The target was an SRPBCC family protein from Actinomycetes: MRTVETSATLHAQPDEIWKVIGNPLRWGEWLVIHKSWKTDVPEALETGVTATAAATVMNMPITIDWTFDEVDRFRSIALSGTTRAAVTLALDIRLRAQGATTGVDVVARINGGMIDGPMGGVFAKSIVGALDKSLAKMGALSA

The starting binder was an antibody Fv: VH: QVQLQESGPELVKPGASVKISCKASGYTFKYFFDSWVKQSNGKSLEWIGIIIPNLNYTNYNQKFKGKATLTVDQASSTAYMQLNSLTSEDSAVYYCVRTTFEDFYLEYWGQGTTLTVSS VL: DIVLTQSPSSIYASLGERVTLTCKASQDIGKLLNWFQQKPGKSPKTLIYRTSSLADGVPSRFSGGGSGQDYSLTISSLEFEDIGIYYCLQSKVFPLTFGGGTRLEIK

Co-folded model of the target and the binder:
């Protein structure tokens, strides 16, 4: 199991950021690993929503079955997922109001598959890079 | 069904090179890891290396650097291993082996290619 | 490189006996241990991956266990078709490394 973390300061308020990340239909615009939803998703995230995503990691397609474990509007999203090969994922996104800006923290926990094997470090570095790019896109969309 | 078909037996002279092929069927080739394994005289198996075409990534066991070169032709769903500067110590059975991206385990084995290096 | 030491090197057992093979790693491999069976003149066949997961089509009499440096493969009731050589492989660190094998024969 491996934990990867990244953060950014965005020049936007939490409610402006939430118009992007709180709407699953917009995840293809900012989340680099996300390609499309294979199941219907709501326009606004809620605790308990489940959905299946087509994703790409290191140019390899994977399917993720997500559960949105906790959605605290304007503050945080916590989700857990599994892949077809029983790899487990947890993704936590937190917004911290800082006056004119918002701090965004992302923590991903990955258990099984390549992350535990001999390319685990390469895989983790790729995920951090993808999350960094995702935060940059999130900031651009929220401004 | 996943199937890995290797090229047939090779009899070669010392100092030559050989290129062993491994054709994959029964799945989408571009999403695969291809490992190669050497087995000498029914003894311990040795991992030679892995090639991951979608990542443009190759990793070799240090013991086989300079000896083996791994390549892939995605259009024909075929992986290749070239062995150079052959000696009698290279006489062995060579396997191509498939893993999936997420599990990274050696799941499917080719039938093996027997290489005999003799003068 | 991680060294895998298999023991015993040979097992002679009767039909229906419970057989246990061991594989010891030179360091903790986090349960990233696999087992293969090779019958004479055949390719290796994957039996177990990630210590205890049975590969498709493998009979339930095969089981695996262990953690850290110490791993085992058990055949609950030996059958004639189980004759062959059994290898372990670690997939924690490159280069991937195999054990030396355990030969299983019927008395």
């Amino acid at each position: 199991m491996r934990t990867v973390e990244t953060s950014a300061t965005l020049h936007a308020q939490p409610d402006e950021i939430w118009k992007v990340i709180g709407n699953p239909l917009r995840w293809g615009e900012w989340l680099v690993i996300h390609k499309s939803w294979k199941t219907d998703v709501p326009e606004a995230l809620e605790t308990g929503v489940t959905a299946t995503a087509a994703a790409t990691v290191m140019n390899m397609p994977i399917t993720i079955d997500w559960t949105f474990d906790e959605v605290d509007r304007f503050r945080s999203i916590a989700l857990s997922g599994t892949t077809r090969a029983a790899v487990t994922l947890a993704l936590d996104i937190r917004l911290r109001a800082q006056g004119a800006t918002t701090g965004v923290d992302v923590v991903a926990r990955i258990n099984g598959g390549m992350i535990d094997g001999p390319m685990g470090g390469v895989f983790a570095k790729s995920i951090v890079g993808a999350l960094d790019k995702s935060l940059a896109k999130m900031g651009a969309l929220s401004a | 069904q996943v199937q890995l078909q290797e090229s047939g037996p090779e009899l070669v002279k010392p100092g030559a090179s050989v290129k062993i092929s491994c054709k994959a069927s029964g799945y989408t080739f571009k999403y695969f890891f291809d490992s190669w394994v050497k087995q000498s005289n029914g003894k311990s198996l040795e991992w030679i290396g892995i090639i991951i075409p979608n990542l443009n990534y190759t990793n070799y066991n240090q013991k086989f650097k300079g000896k083996a070169t791994l390549t892939v032709d995605q259009a024909s769903s075929t992986a290749y291993m070239q062995l150079n500067s052959l000696t009698s110590e290279d006489s062995a059975v060579y396997y191509c082996v498939r893993t999936t991206f997420e599990d990274f385990y050696l799941e499917y084995w080719g039938q093996g290619t027997t290489l005999t290096v003799s003068s | 490189d991680i060294v895998l030491t298999q023991s015993p090197s040979s097992i002679y057992a009767s039909l229906g006996e419970r057989v246990t093979l061991t594989c010891k790693a030179s360091q903790d491999i986090g349960k990233l241990l696999n087992w293969f069976q090779q019958k004479p003149g055949k390719s290796p066949k994957t039996l177990i991956y990630r210590t205890s997961s049975l590969a498709d089509g493998v009979p339930s009499r095969f089981s695996g266990g262990g953690s850290g440096q110490d791993y085992s493969l058990t055949i609950s009731s030996l059958e004639f078709e189980d004759i062959g050589i059994y290898y372990c492989l670690q997939s924690k660190v490159f280069p991937l490394t195999f054990g030396g094998g355990t030969r299983l024969e019927i008395k």

Binder residues are marked HC (heavy chain) or LC (light chain) and numbered sequentially along each chain; unmarked residues belong to the target. All structures and outcomes were computed, and none was tested by experiment.

The site was largely nonpolar and rich in methionine. The heavy-chain loops covered the stretch from Met58 to Ile62, reached Ala85 in a neighbouring loop, and met the helical residues Met114, Met119 and Phe123. The light chain lay against Asp116, Pro118 and Met119. Each trial was compared with the working design, the best so far, and its substitutions were carried forward only where stated.

## Trial 1

HC N54S + HC E102L + LC F94W altered three loops. HC Asn54 had touched Met60 and hydrogen-bonded to the Asn59 backbone, HC Glu102 had touched Ile62 and bonded to the Ala85 and Met114 backbones, and LC Phe94 had covered Pro118 and Met119. The variant ranked about the same. Serine only grazed the target, leucine met Met60 and kept the Met114 bond, and tryptophan retained both partners. Gains and losses may have cancelled.

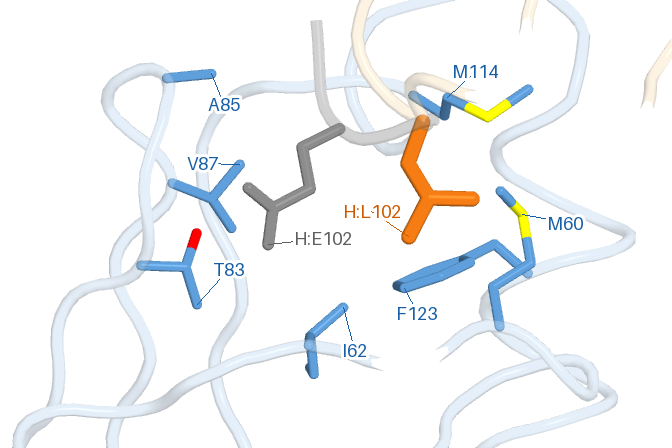
HC E102L near Met60, Ile62, Ala85 and Met114, with the old side chain gray, the new one orange and target residues blue. Each close-up shows one of several predicted models, with close polar atoms joined by dashes; the text goes by what most predictions agree on, which may be fewer bonds.

## Trial 2

In HC K30A + HC L55I + LC F94W, the lysine had lacked a steady contact, the leucine had touched Met58, and the phenylalanine Pro118 and Met119. The variant ranked far better and became the working design. LC Trp94 added a hydrogen bond to the Pro118 backbone, HC Ile55 stayed on Met58, and HC Ala30 brushed Met60. The indole NH, a donor that phenylalanine lacks, may have contributed, although no substitution was isolated.

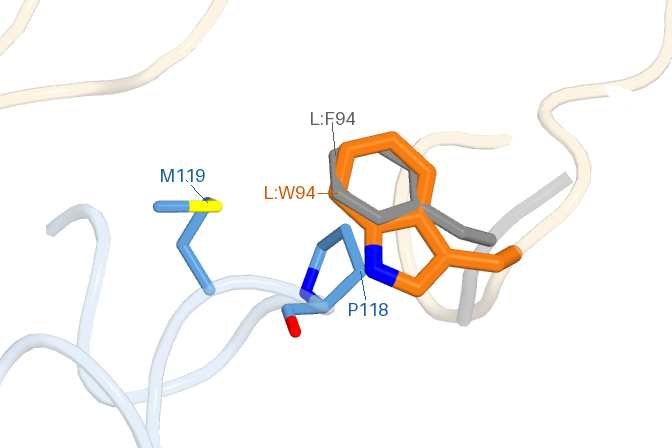
LC F94W beside Pro118 and Met119.

## Trial 3

HC D103M + LC L96E replaced an aspartate resting on Ala85 and a leucine grazing Pro118. The pair was predicted to be very harmful. No reliable pose emerged to explain this, though placing a charge near nonpolar Pro118 may have been costly.

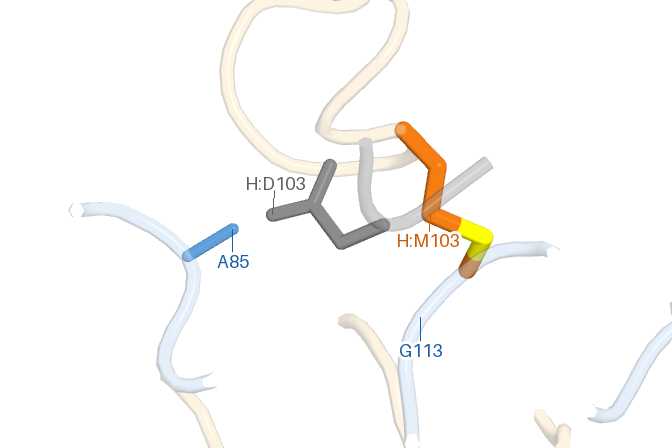
HC D103M near Ala85 and Gly113, with the variant laid onto the earlier pose.

## Trial 4

HC D103P changed that Ala85 contact alone. The variant was predicted to bind more weakly. Proline still touched Ala85, but adjacent HC Glu102, while gaining Val87, lost Ile62 and its backbone hydrogen bond with Met114. The rigid ring probably distorted the loop.

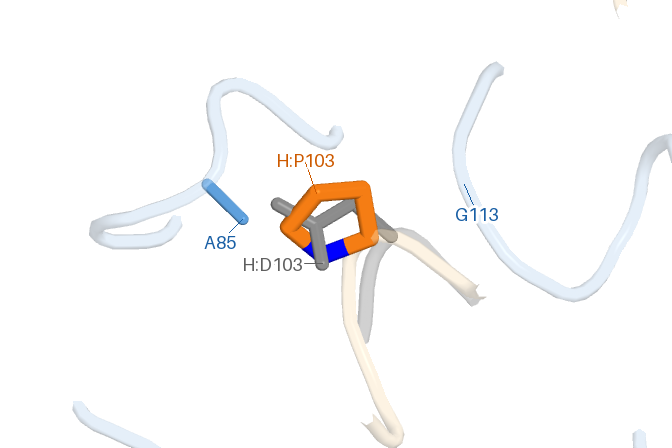
HC D103P near Ala85 and Gly113.

## Trial 5

Before HC Y31F + HC N54S, the tyrosine had rested on Pro61, while the asparagine had touched Asn59 and Met60 and bonded to the Asn59 backbone. The pair was predicted to stabilize the complex and was kept. HC Phe31 retained Pro61, and HC Ser54 hydrogen-bonded to the Met58 backbone and, through its own backbone, to Asn59. The shorter side chain may have fitted this loop more closely, but either substitution could have produced the gain.

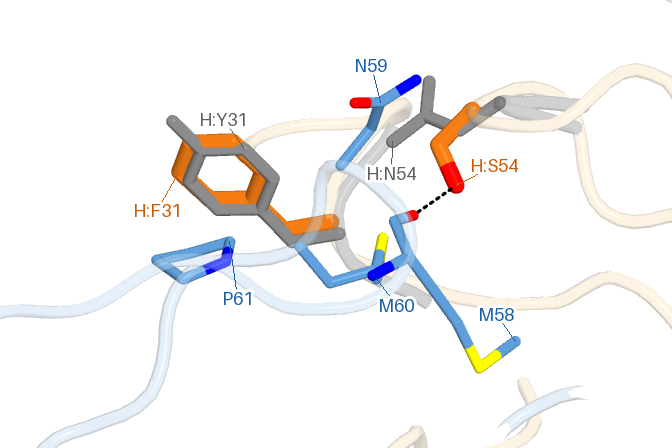
HC N54S and HC Y31F along Met58, Asn59, Met60 and Pro61.

## Trial 6

HC F32Y + HC F101R + LC L32I involved both chains. HC Phe32 had skimmed Met60, HC Phe101 had nestled among Val57, Met58, Met60, Ile62, Met114 and Phe123, and LC Leu32 had touched Asp116. The variant ranked far worse. It could not be placed with confidence; a charged arginine in so hydrophobic a pocket was a plausible cause.

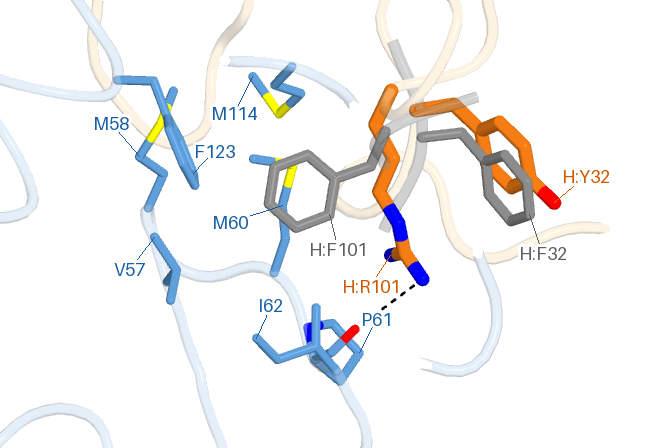
HC F101R and HC F32Y with Met58, Met60, Ile62, Met114 and Phe123.

## Trial 7

HC F101Y added just a hydroxyl to the ring in that pocket. The variant was predicted to bind much more weakly. Tyrosine touched only Met60 and Pro61, bonding to the Pro61 backbone, and HC Glu102 lost Ile62 and Thr83. The hydroxyl apparently found a polar partner at the expense of burying the ring.

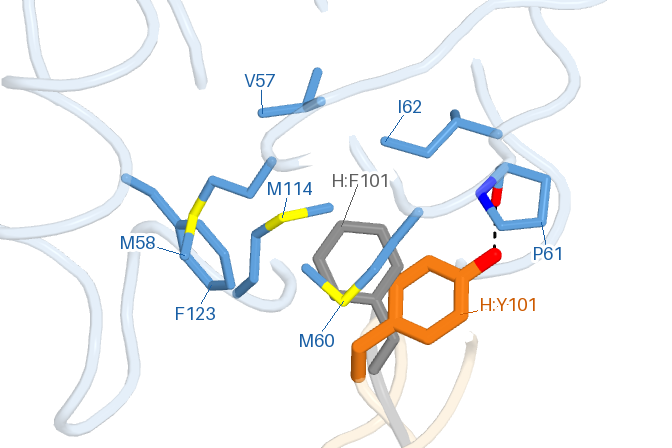
HC F101Y with Met60, Pro61, Ile62, Met114 and Phe123.

## Trial 8

LC L32T + LC L96P exchanged leucines that had lain against Asp116 and brushed Pro118, respectively. This was predicted to destabilize the complex severely. Neither new residue held a steady contact, and HC Ser54 lost Asn59 and Met60, suggesting a disturbance that spread across the interface.

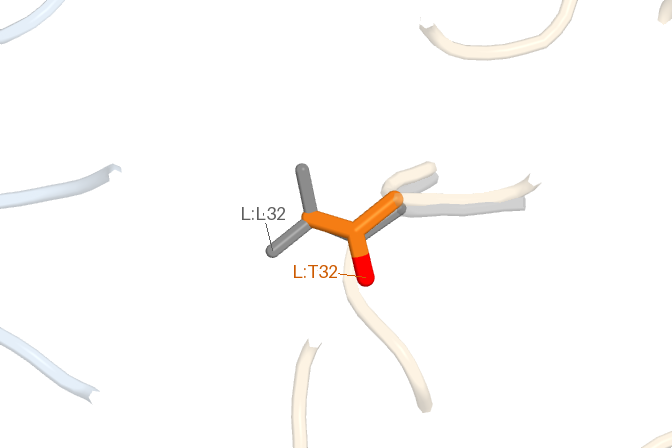
LC L32T, with the old binder laid onto the new pose and no target residue near enough to draw.

## Trial 9

HC A30D replaced an alanine in marginal contact with Met60. It ranked far worse. Aspartate found no steady partner, and although HC Phe31 gained Asn59 and Met60, HC Ser54 lost Met60 and LC Arg50 lost a salt bridge to Asp116. A charge beside this nonpolar edge may have unsettled the fit, which would also agree with the gain that accompanied the removal of lysine here.

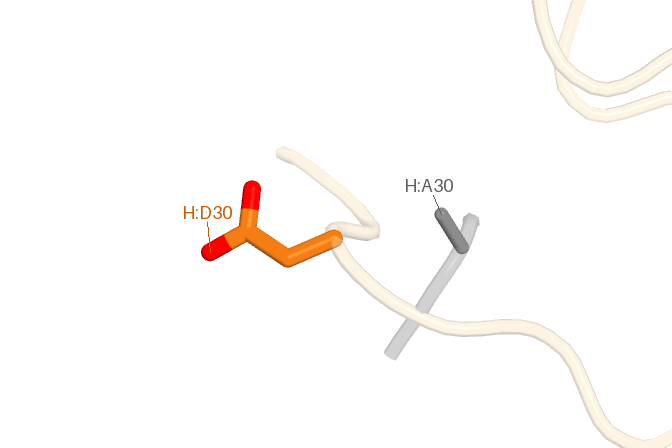
HC A30D, with the old binder laid onto the new pose and no target residue near enough to draw.

## Trial 10

HC E102L removed a glutamate that had touched Ile62 and Ala85, hydrogen-bonded to Thr83 and shared a backbone bond with Met114. The variant was predicted to bind more tightly and became the working design. Leucine kept the Met114 bond and lay among Ile62, Thr83, Ala85 and Val87. HC Asp103 and LC Arg50 gained Ala86, though the latter gave up its salt bridge. An aliphatic side chain probably suited this mostly nonpolar patch. In trial 1, with different companions, the same leucine had met Met60 instead, so its benefit may have depended on context.

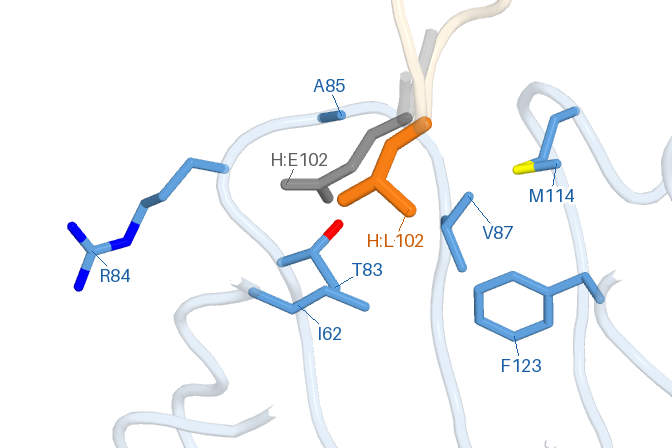
HC E102L among Ile62, Thr83, Ala85, Val87 and Met114.

## Trial 11

LC L32P replaced the leucine against Asp116. It was predicted to be harmless but brought no gain. Proline kept that contact, and LC Arg50 regained its salt bridge and bonded to the Gly113 backbone, perhaps offsetting the lost bond between LC Lys92 and the Asp116 backbone.

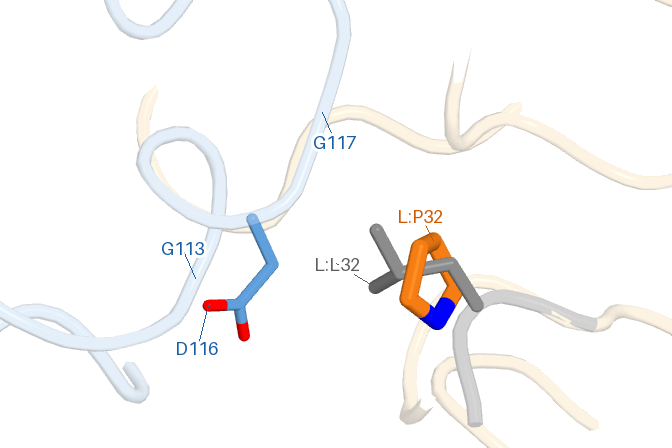
LC L32P near Gly113, Asp116 and Gly117.

## Trial 12

HC F31L exchanged the ring on Pro61 for a branched side chain. The ranking was essentially unchanged. Leucine also rested on Pro61, suggesting that nonpolar contact sufficed without an aromatic ring.

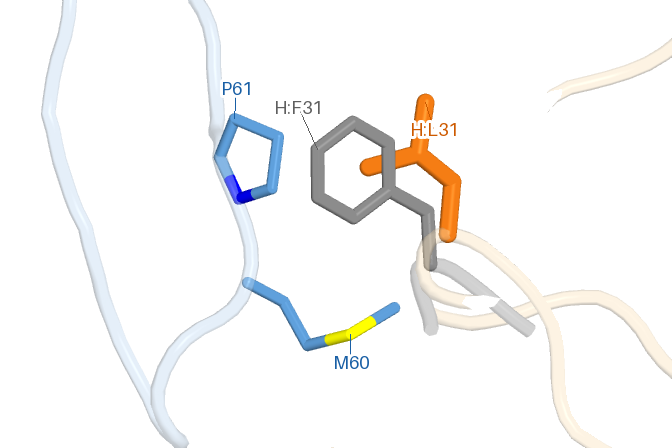
HC F31L beside Met60 and Pro61.

## Trial 13

LC L32D + LC L96P again replaced the leucines by Asp116 and Pro118. The variant was predicted to bind far more weakly. The pose shifted: aspartate merely skimmed Ala86 and Gly113, proline had no steady partner, and HC Ser54 left Asn59 and Met60. Repulsion from Asp116 was possible, but the proline shared with trial 8 was also suspect.

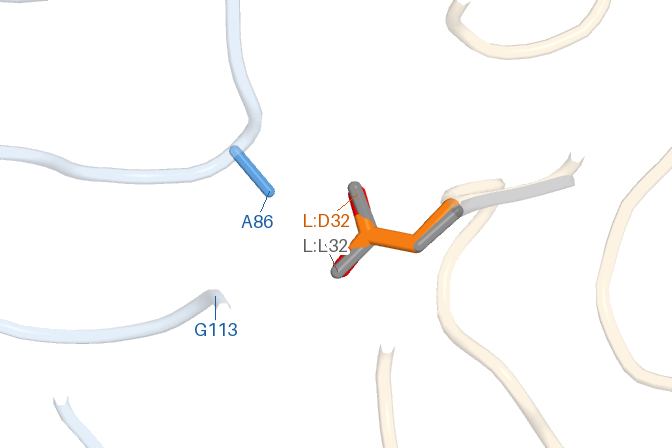
LC L32D near Ala86 and Gly113, with the old binder laid onto the new pose.

## Trial 14

HC F31N + HC F101P + HC L102F changed the residues on Pro61, in the methionine-lined pocket and on the Ala85 patch, respectively. Together they were predicted to be very harmful. The pose was too uncertain to interpret, although losing HC Phe101 had been costly before.

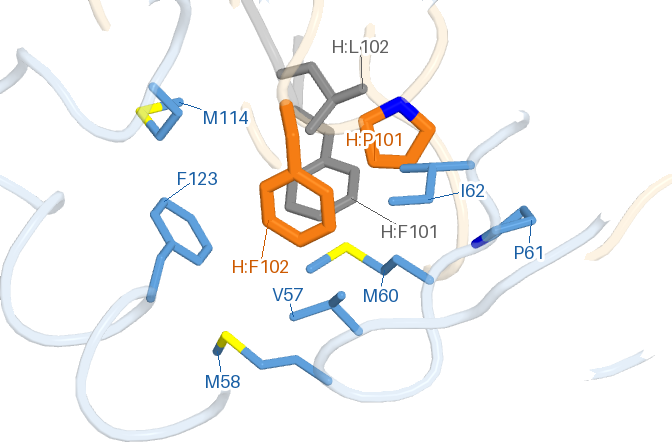
HC L102F and HC F101P with Met58, Met60, Ile62, Met114 and Phe123.

## Trial 15

HC I52A + HC F104R replaced an isoleucine on Met119 and a phenylalanine spanning Met114, Pro118 and Met119. The pair ranked far worse. No dependable pose was obtained, but less hydrophobic cover and an added charge probably suited the Met119 surface poorly.

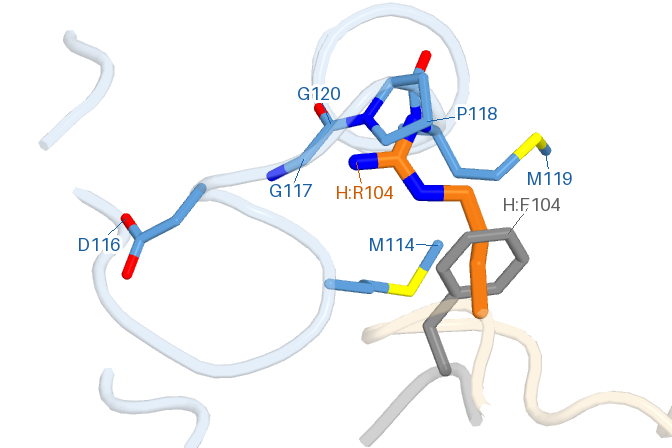
HC F104R near Met114, Pro118 and Met119, with the variant laid onto the earlier pose.

## Trial 16

In HC F32W + HC D103W, the phenylalanine had grazed Met60, while the aspartate had touched Ala85 and bonded to the Ala86 backbone. The pair was predicted to destabilize the complex greatly. HC Trp32 made no steady contact, HC Trp103 kept only Ala85, and HC Phe101 lost Met58 and Met60. The extra bulk may have displaced the loop from its pocket.

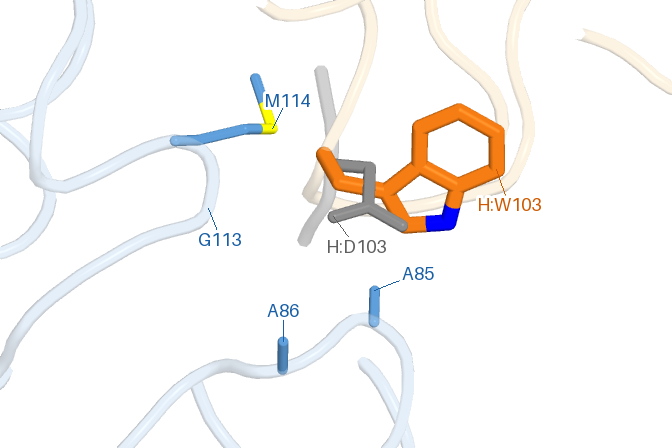
HC D103W near Ala85, Ala86, Gly113 and Met114.

## The final design and what the predictions favored

The best design, from trial 10, carried HC K30A + HC Y31F + HC N54S + HC L55I + HC E102L + LC F94W. It ranked far better than the start, with a confidently predicted interface.

Its sequence was: VH: QVQLQESGPELVKPGASVKISCKASGYTFAFFFDSWVKQSNGKSLEWIGIIIPSINYTNYNQKFKGKATLTVDQASSTAYMQLNSLTSEDSAVYYCVRTTFLDFYLEYWGQGTTLTVSS VL: DIVLTQSPSSIYASLGERVTLTCKASQDIGKLLNWFQQKPGKSPKTLIYRTSSLADGVPSRFSGGGSGQDYSLTISSLEFEDIGIYYCLQSKVWPLTFGGGTRLEIK

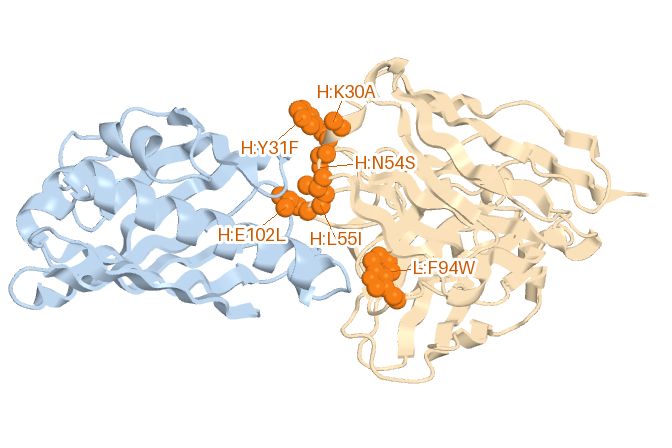
The final complex, with the target pale blue, the binder pale orange and side chains differing from the start as orange spheres.

The predictions favored a hydrophobic core built from the third heavy-chain loop: phenylalanine at HC 101 in the methionine-lined pocket and leucine at HC 102 against Ile62 and Val87, both supported by single substitutions. Nonpolar HC Ile52, HC Phe104 and LC Trp94 covered Met119, while small polar residues, HC Ser54 and HC Asp103, bonded to the backbones of target loops. Evidence for these came mostly from combined changes.

HC 31 tolerated leucine and LC 32 tolerated proline. The predictions argued against a hydroxyl on the HC 101 ring, aspartate at HC 30 and proline at HC 103. Less certainly, they disfavored arginine in the core, tryptophans at HC 32 and HC 103, and glutamate or proline in place of LC Leu96.